# Side-chain substitutions in a nanobody against a bacterial carrier domain-containing protein

The target, a bacterial carrier domain-containing protein or one domain of it: MTSRSPMKSELVSLIVKAVREVGELGSAPLPATMDGETPLFGREGFLDSLGLVTLMVAVEQAIEDELGVSVSLADERALSQRTSPYRTVGTLADYADSLIQAAV

The starting nanobody: QVQLQESGGGLVQAGGSLRLSCAASGYTPGIRWMAWYRQAPGKEREFVAAIIPPGITDYADSVKGRFTISRDNAKNTVYLQMNSLKPEDTAVYYCAALEVTRHVIYDYWGQGTQVTVSS

Modelled complex:
């Protein structure tokens, strides 16, 4: 039985849903379509820092609700990543997956 | 109840430096956004800088390269190091914190500290 991260597409979908919820709270316009390459924060990203922290909270809660796992996307390990985990939907999904697997 | 207290304001000559502090009491883990705003007489309050865990910072264009926001998690204190100060930096500086949940944002504000930059 493989334990590879079959949740990448599920995590992308979860993050996209959370981004839409953040758009209801923030002032930044949302992209019409979103996928793993969609920029989030930093150069070309559409979120400001408030949008980012709001997204982190929403994603953490969704992971706990849907997967029963408690993770923190604000963990200081994010600062040591080669590329920012917050740059795109896909990088955030990969980072979330690594935190989920470490918590198992 | 979260309470914020600013300190470190004062009068400084143009080109000088000041360091503002914002001590938080009643802090909760839900507070992930802390920021500085400022308000000059007759103007709207404007964003200066923000910090979120794990240390991500954001700055208004007018202060980039001159101001640095930082946080000491052990003391629940946020700092604003202000260098190369200009007369247009004269304002009351406010510390703000937001408790962010999935559905609601709660805001908390300090009383403000005056910064005056003489030419």
């Amino acid at each position: 039985m493989t334990s590879r991260s079959p949740m990448k597409s599920e995590l992308v979908s979860l993050i996209v849903k959370a981004v839409r919820e953040v758009g209801e709270l923030g002032s930044a316009p949302l992209p019409a379509t979103m996928d793993g390459e969609t920029p989030l924060f930093g150069r070309e990203g559409f979120l400001d820092s408030l949008g980012l922290v709001t997204l982190m909270v929403a994603v953490e809660q969704a992971i706990e609700d849907e997967l029963g796992v408690s993770v923190s996307l604000a963990d200081e390990r994010a600062l040591s990543q080669r590329t920012s985990p917050y740059r795109t939907v896909g990088t955030l999904a990969d980072y979330a997956d690594s935190l989920i697997q470490a918590a198992v | 109840q979260v309470q914020l207290q600013e300190s470190g304001g004062g009068l400084v000559q143009a080109g000088g430096s000041l360091r503002l502090s914002c001590a938080a009491s009643g802090y909760t883990p839900g507070i992930r956004w802390m920021a500085w705003y400022r308000q000059a007489p007759g103007k709207e309050r404007e964003f200066v800088a923000a910090i979120i865990p794990p240390g991500i910072t954001d700055y208004a264009d007018s202060v980039k390269g001159r101001f640095t926001i930082s946080r000491d998690n052990a003391k629940n204190t946020v700092y604003l190091q202000m260098n190369s100060l200009k007369p247009e930096d004269t304002a009351v500086y406010y510390c703000a914190a937001l408790e962010v949940t999935r559905h609601v944002i709660y805001d908390y504000w300090g009383q403000g500290t005056q910064v005056t930059v003489s030419s």

Residues are numbered sequentially along each chain, without an antibody numbering scheme.

The site centres on a helical stretch of the target, where Ser49 lies beside the hydrophobic Leu50, Val53 and Val57, with the acidic Glu60 further along. Target loops add Phe41, Ala74, Leu79 and Tyr86. Of the nanobody's three binding loops, CDR1 and CDR3 meet the helical surface, while CDR2 spans helix and loops.

All structures here are computed, and every effect on binding comes from a calculated score rather than a measurement.

## Round 1: Ala50 to Met

Ala50, in the nanobody's CDR2, only grazes the target's Ser49. Replacing it with Met is predicted to be harmful, so the starting design stays. The variant cannot be placed reliably on the target, perhaps because there is little room for a longer side chain.

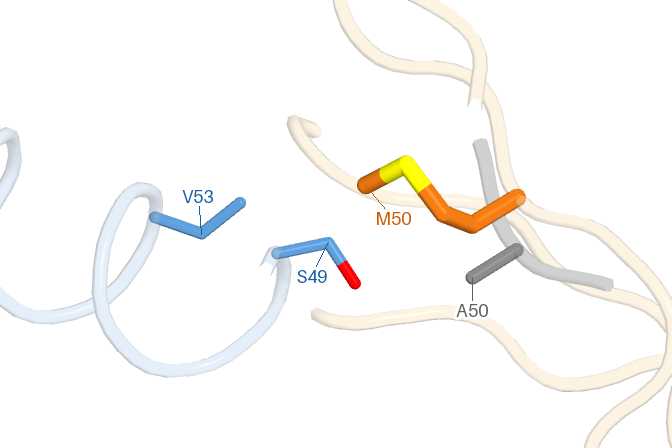
Ala50 to Met, with the old side chain in gray, the new one in orange, and target Ser49 and Val53 in blue. Dashes in these pictures mark polar contacts in a single prediction; the text goes by what most predictions agree on, which may be fewer bonds.

## Round 2: Ala50 to His and Ile52 to Leu

Ala50 now becomes His, while Ile52, which rests on the target's Leu52 and Val53, becomes Leu. The pair scores below the starting design and is dropped. Again no dependable pose emerges. Crowding at nanobody position 50 would fit both rounds, though the second substitution may contribute.

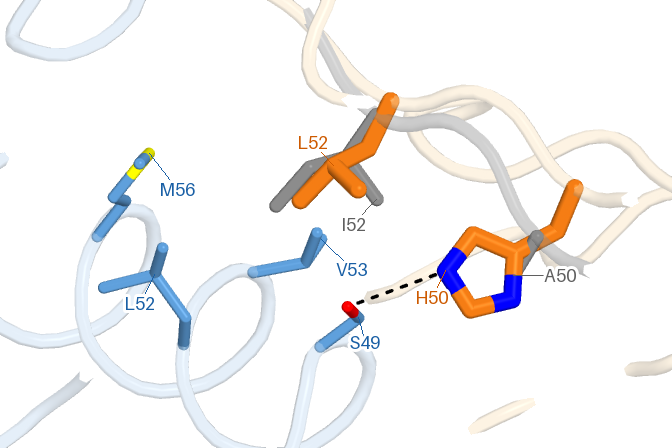
Ala50 to His and Ile52 to Leu, near target Ser49, Leu52, Val53 and Met56.

## Round 3: Arg102 to Val

Arg102 in CDR3 forms salt bridges with the target's Glu21 and Asp65 and touches its Gln61. Val is predicted to be harmless but no real gain, so Arg stays. Val keeps only the Gln61 contact, suggesting that the salt bridges add little, as is common for charges exposed to water.

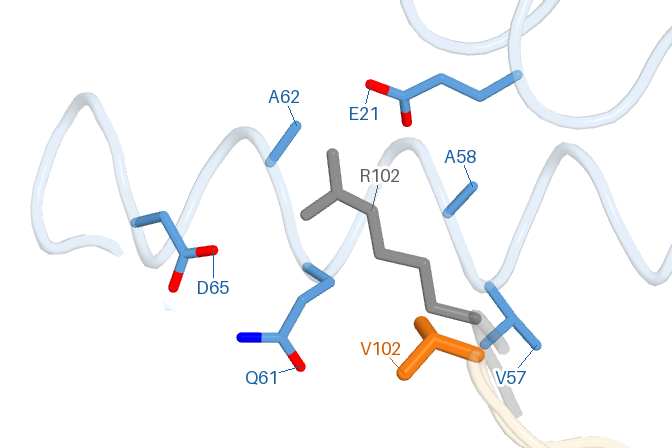
Arg102 to Val, near target Glu21, Gln61 and Asp65.

## Round 4: Trp33 to Met

Trp33 in CDR1 lies against the target's Ser49, Leu50 and Val53. With Met in its place, the variant scores far above the start and becomes the best design so far.

Met33 keeps target Ser49 and Val53 but leaves Leu50. CDR2 adjusts too: Ile52 trades target Leu52 for Ser49, and Pro54 trades target Tyr86 for Asp75. A slim, flexible side chain probably lets the nanobody settle against the helix more comfortably than a rigid double ring does.

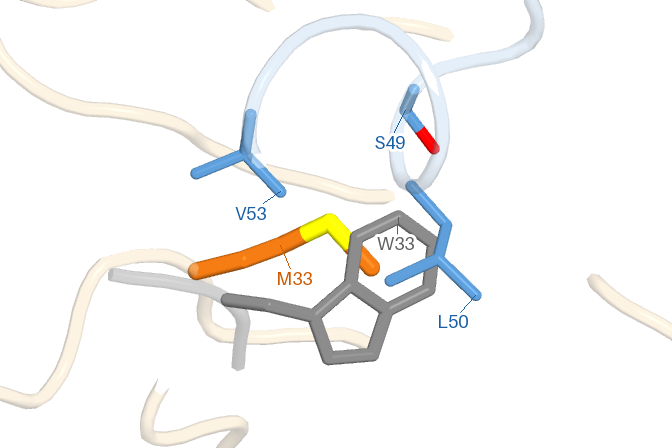
Trp33 to Met, beside target Ser49, Leu50 and Val53.

## Round 5: Pro54 to Phe

Pro54 in CDR2 touches the target's loop residues Ala74, Asp75, Glu76 and Leu79. Phe here is predicted to be harmful and is not kept. It leaves Ala74, reaches target Pro85, Tyr86 and Tyr95, and makes a backbone hydrogen bond to Glu76, while the nanobody's Ile52 loses target Ser49. These broader contacts do not explain the decline.

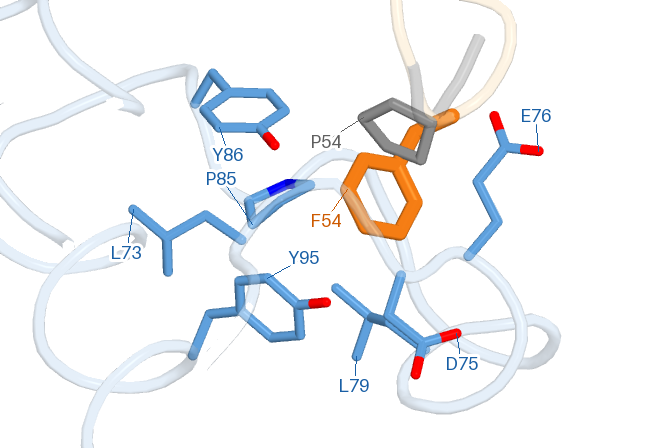
Pro54 to Phe near target Glu76, Pro85, Tyr86 and Tyr95, with the old binder laid onto the new pose.

## Round 6: Arg32 to Glu and Met33 to Leu

In CDR1, Arg32 touches the target's Val53 and Val57 and forms a salt bridge with its Glu60, while Met33 meets its Ser49 and Val53. Changed to Glu and Leu respectively, they score below the best design so far, and both revert.

Glu32 retains only target Val53, and Leu33 adds target Leu50. Putting a negative charge near Glu60 is a plausible cost, but the two effects cannot be separated.

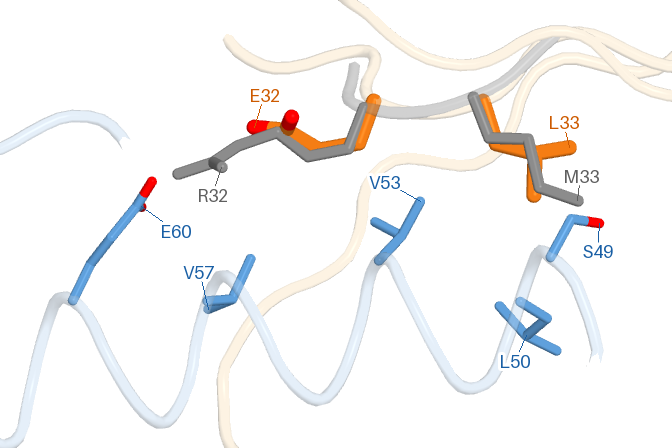
Arg32 to Glu and Met33 to Leu, near target Leu50, Val53 and Glu60.

## Round 7: Arg32 to Tyr and Thr101 to Arg

Arg32, still paired with the target's Glu60, becomes Tyr, and Thr101 in CDR3, which skims the target's Val57, becomes Arg. The combination is predicted to be helpful, and both substitutions are carried forward.

Tyr32 lies across target Val53, Met56, Val57, Glu60 and Ala74, and hydrogen-bonds to Glu60 and Ser72. A ring with a polar tip seems well suited to this hydrophobic patch with polar edges. Arg101 makes no lasting target contact, although an indirect contribution remains possible.

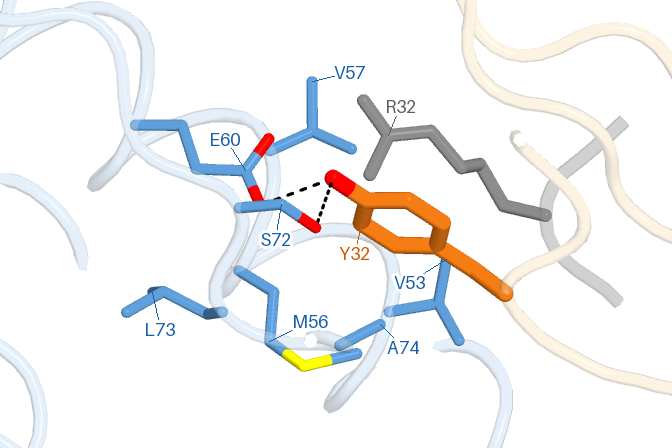
Arg32 to Tyr, among target Val53, Met56, Glu60, Ser72 and Ala74.

## Round 8: Leu98 to Phe and Ile105 to Trp

In CDR3, Leu98 sits on the target's Val53 and Ile105 on its Val57. Enlarging them to Phe and Trp is predicted to be very harmful, and neither is kept. Both rings land on target Leu50, the nanobody shifts, and its Tyr32 loses target Met56 and the bond to Ser72. The added bulk may push the binder out of position.

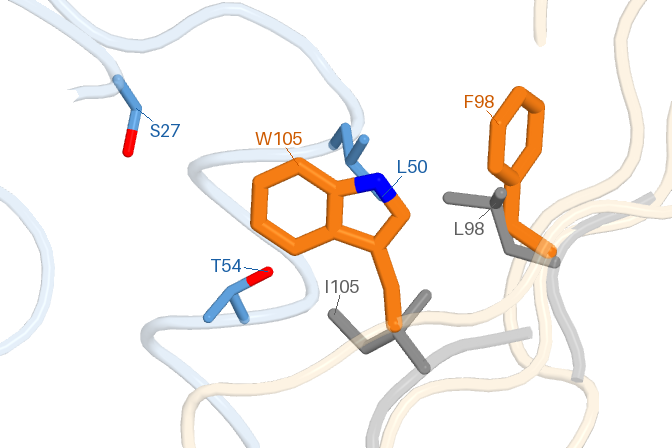
Leu98 to Phe and Ile105 to Trp near target Leu50 and Thr54, with the old binder laid onto the new pose.

## Round 9: Asp58 to Asn

Asp58 in CDR2 touches the target's Phe41 and Ser49 and hydrogen-bonds to the Ser49 backbone. Asn scores far below the best design so far, so Asp remains. Asn still meets Phe41 and bonds to Ser49, but no longer through that residue's backbone. With size nearly unchanged, the likely loss is a charged carboxylate accepting a bond from a backbone NH.

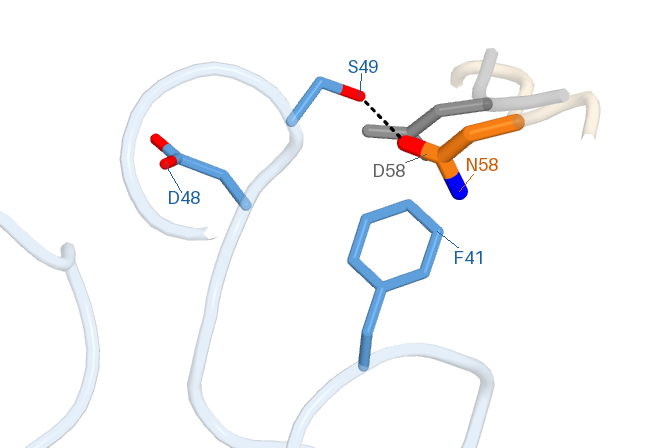
Asp58 to Asn, beside target Phe41, Asp48 and Ser49.

## Round 10: Pro54 to Phe

In the nanobody carrying Tyr32 and Arg101, Pro54 touches the target's Ala74, Ala78, Leu79 and Tyr86. Changing it to Phe scores above the best design so far, and the substitution is kept.

Phe54 contacts target Glu76, Pro85, Tyr86 and Tyr95, with a backbone hydrogen bond to Glu76. Nearby, Ile52 gains target Phe41 and Tyr86, and Pro53 gains target Ala74. The ring's partners resemble those of round 5, so the opposite outcome may reflect how the rest of CDR2 settles. A substitution's predicted value can depend on the sequence around it.

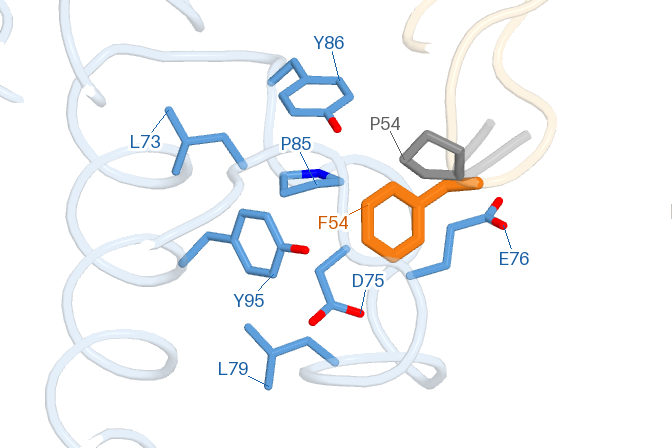
Pro54 to Phe, among target Glu76, Pro85, Tyr86 and Tyr95.

## Round 11: Tyr32 to Phe and Ile105 to Tyr

Tyr32, bonded to the target's Glu60 and Ser72, becomes Phe, and Ile105, on the target's Val53 and Val57, becomes Tyr. Together they are predicted to be very harmful and are discarded.

Phe32 keeps hydrophobic contacts but makes neither hydrogen bond, Tyr105 trades target Val57 for Leu50, and Phe54 loses its bond to target Glu76. The missing hydroxyl, the larger CDR3 residue or both could be responsible.

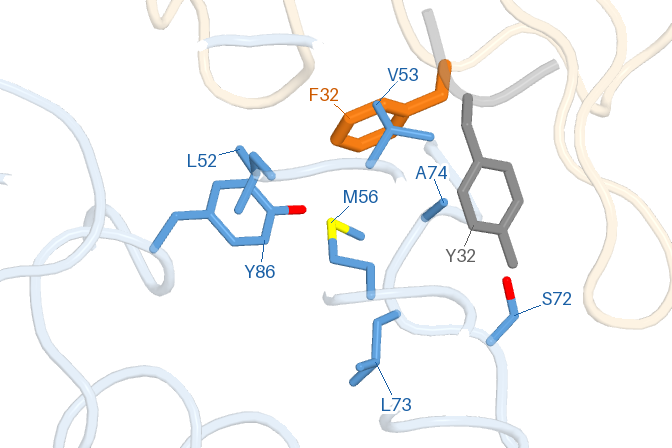
Tyr32 to Phe, near target Val53, Met56, Ser72 and Ala74.

## Round 12: Tyr32 to Leu

Tyr32, which also covers the target's Val53, Met56 and Ala74, now changes alone, to Leu. The variant falls far below the best design so far, and Tyr stays. Leu reaches only target Val53 and Ala74, suggesting that hydrophobicity cannot replace the ring's reach and hydrogen bonds.

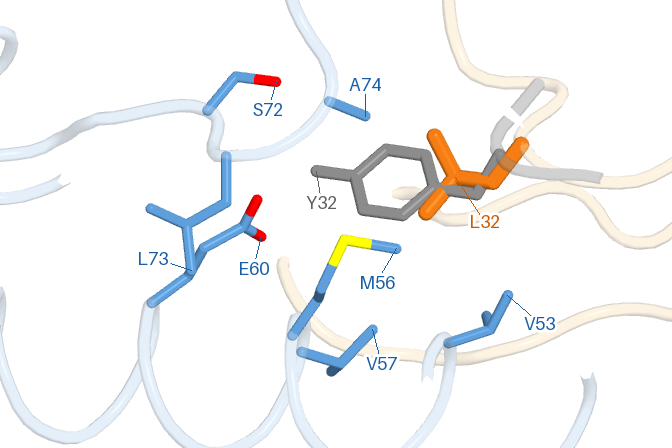
Tyr32 to Leu, near target Val53, Glu60, Ser72 and Ala74.

## Round 13: Tyr32 to Thr

Thr puts a hydroxyl on a much shorter side chain where Tyr32 links the target's Glu60 and Ser72. It is predicted to be harmful and is set aside. Like Leu, it touches only target Val53 and Ala74, apparently too short to reach the polar partners. The contacts leave unclear why it costs less than Leu.

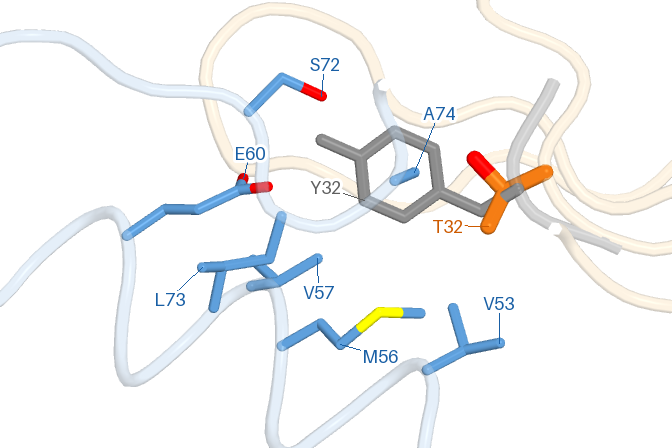
Tyr32 to Thr, near target Val53, Glu60, Ser72 and Ala74.

## Round 14: Pro53 to Val

Pro53 in CDR2 rests against the target's Ala74 and Glu76. Val scores below the best design so far and is not adopted. It exchanges Glu76 for target Met56, while Ile52 loses target Tyr86 and Ile56 loses target Ser84. Proline's constrained backbone may help hold these neighbours in place.

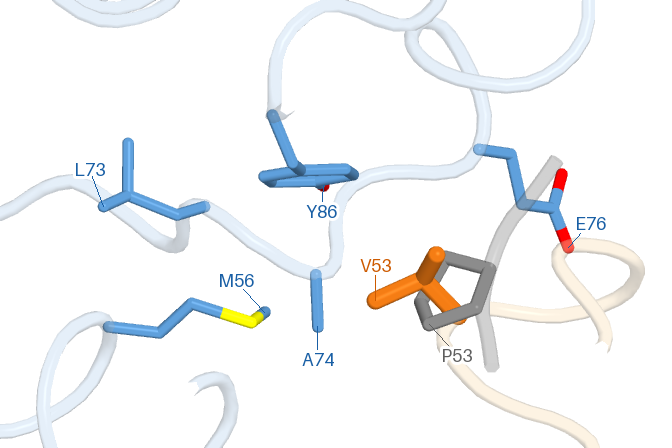
Pro53 to Val, beside target Met56, Ala74 and Glu76.

## Round 15: Asp58 to Ala and Val100 to Ile

Asp58, now bonded to both the backbone and side chain of the target's Ser49, becomes Ala. Val100 in CDR3, touching the target's Val57, becomes Ile. The pair is predicted to be very harmful and is rejected. No trustworthy pose is available. Losing the carboxylate would fit round 9, though Ile100 may share the blame.

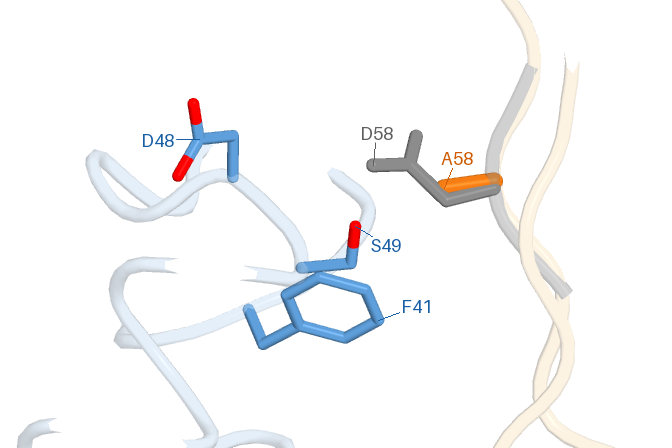
Asp58 to Ala near target Phe41, Asp48 and Ser49, with the variant laid onto the earlier design's pose.

## Round 16: Ile56 to Leu and His103 to Gly

Ile56 in CDR2 touches the target's Phe41, Ser84 and Tyr86, while His103 in CDR3 meets its Glu60 and Gln61 and hydrogen-bonds to its Glu64. Substituting Leu and Gly scores about level with the best design so far, which stays unchanged.

Leu56 keeps target Ser84 and Tyr86, and Gly103 only brushes the helix. As in round 3, polar contacts from this part of CDR3 appear dispensable, unless the two substitutions offset each other.

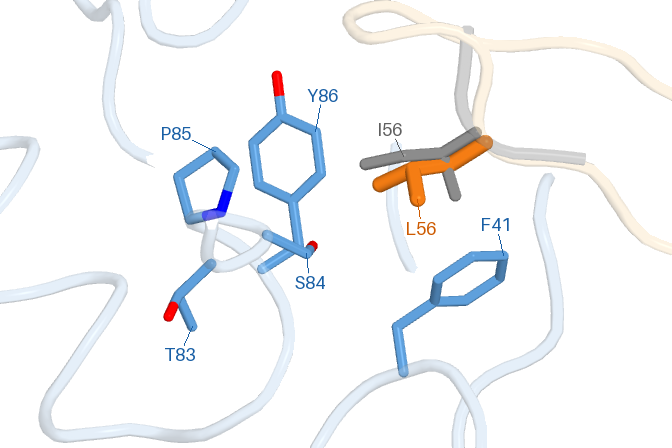
Ile56 to Leu, beside target Phe41, Ser84 and Tyr86.

## Round 17: Phe54 to Arg

The nanobody's Phe54 sits among the target's Glu76, Pro85, Tyr86 and Tyr95. Arg is predicted to be very harmful, so Phe remains. Arg54 scarcely reaches Glu76, the binder shifts, and its Tyr32 loses target Met56 and Glu60. This ring-lined patch probably accommodates a flexible, charged side chain poorly, despite the acid nearby.

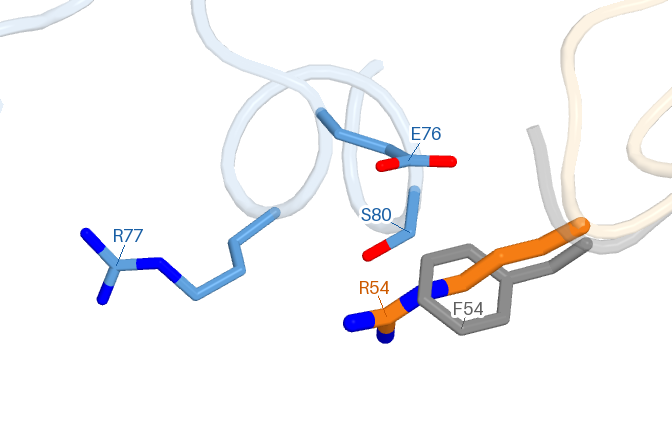
Phe54 to Arg near target Glu76, Arg77 and Ser80, with the old binder laid onto the new pose.

## Round 18: Pro53 to His

Pro53, against the target's Ala74 and Glu76, becomes His. The result scores far below the best design so far and is dropped. His53 gains a hydrogen bond to the Ala74 backbone, but Ile52 loses target Phe41 and Tyr86, and Phe54 loses its bond to target Glu76. As with Val, replacing proline seems to disturb the surrounding loop.

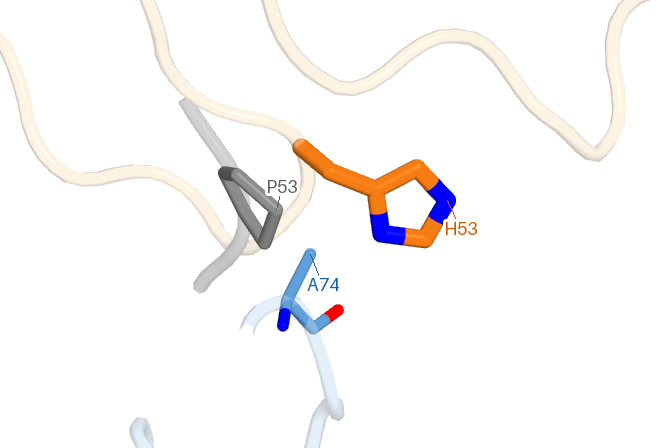
Pro53 to His beside target Ala74, with the old binder laid onto the new pose.

## The final design: Arg32 to Tyr, Trp33 to Met, Pro54 to Phe and Thr101 to Arg

The design from round 10 is the best overall. It scores far above the start, and its interface is predicted with confidence.

Its sequence: QVQLQESGGGLVQAGGSLRLSCAASGYTPGIYMMAWYRQAPGKEREFVAAIIPFGITDYADSVKGRFTISRDNAKNTVYLQMNSLKPEDTAVYYCAALEVRRHVIYDYWGQGTQVTVSS

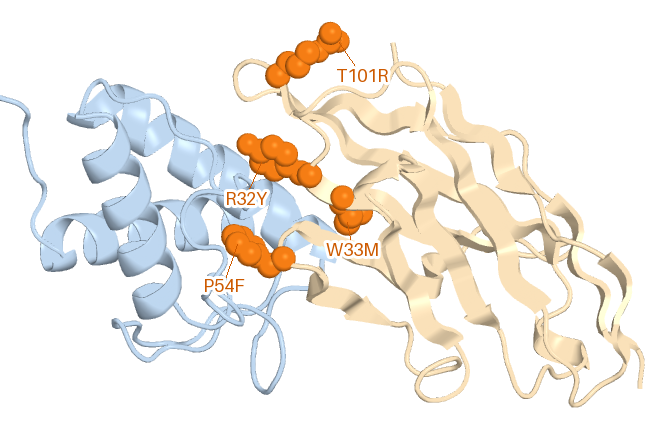
The final complex, with the target in pale blue, the nanobody in pale orange, and side chains that differ from the start as orange spheres.

## What this target wants from a binder

In CDR1, the predictions favor Tyr32, whose ring covers the target's Val53 and Met56 while its hydroxyl reaches Glu60 and Ser72. Beside it, they favor flexible Met33 over bulky Trp.

In CDR2, they favor a small residue at 50, proline at 53, and the carboxylate of Asp58 facing the target's Ser49. Phe54 suits the target's Pro85, Tyr86 and Tyr95, though it helps only with Tyr32 and Arg101 present. Aliphatic residues at nanobody positions 52 and 56 complete the packing on target Phe41 and Tyr86.

In CDR3, modest aliphatic side chains at 98, 100 and 105 cover the target's Val53 and Val57, while nanobody positions 102 and 103 appear tolerant. The predictions argue against shortening residue 32, neutralizing residue 58 or placing Arg at 54. More tentatively, since these came only in pairs, they also disfavor large rings at 98 and 105.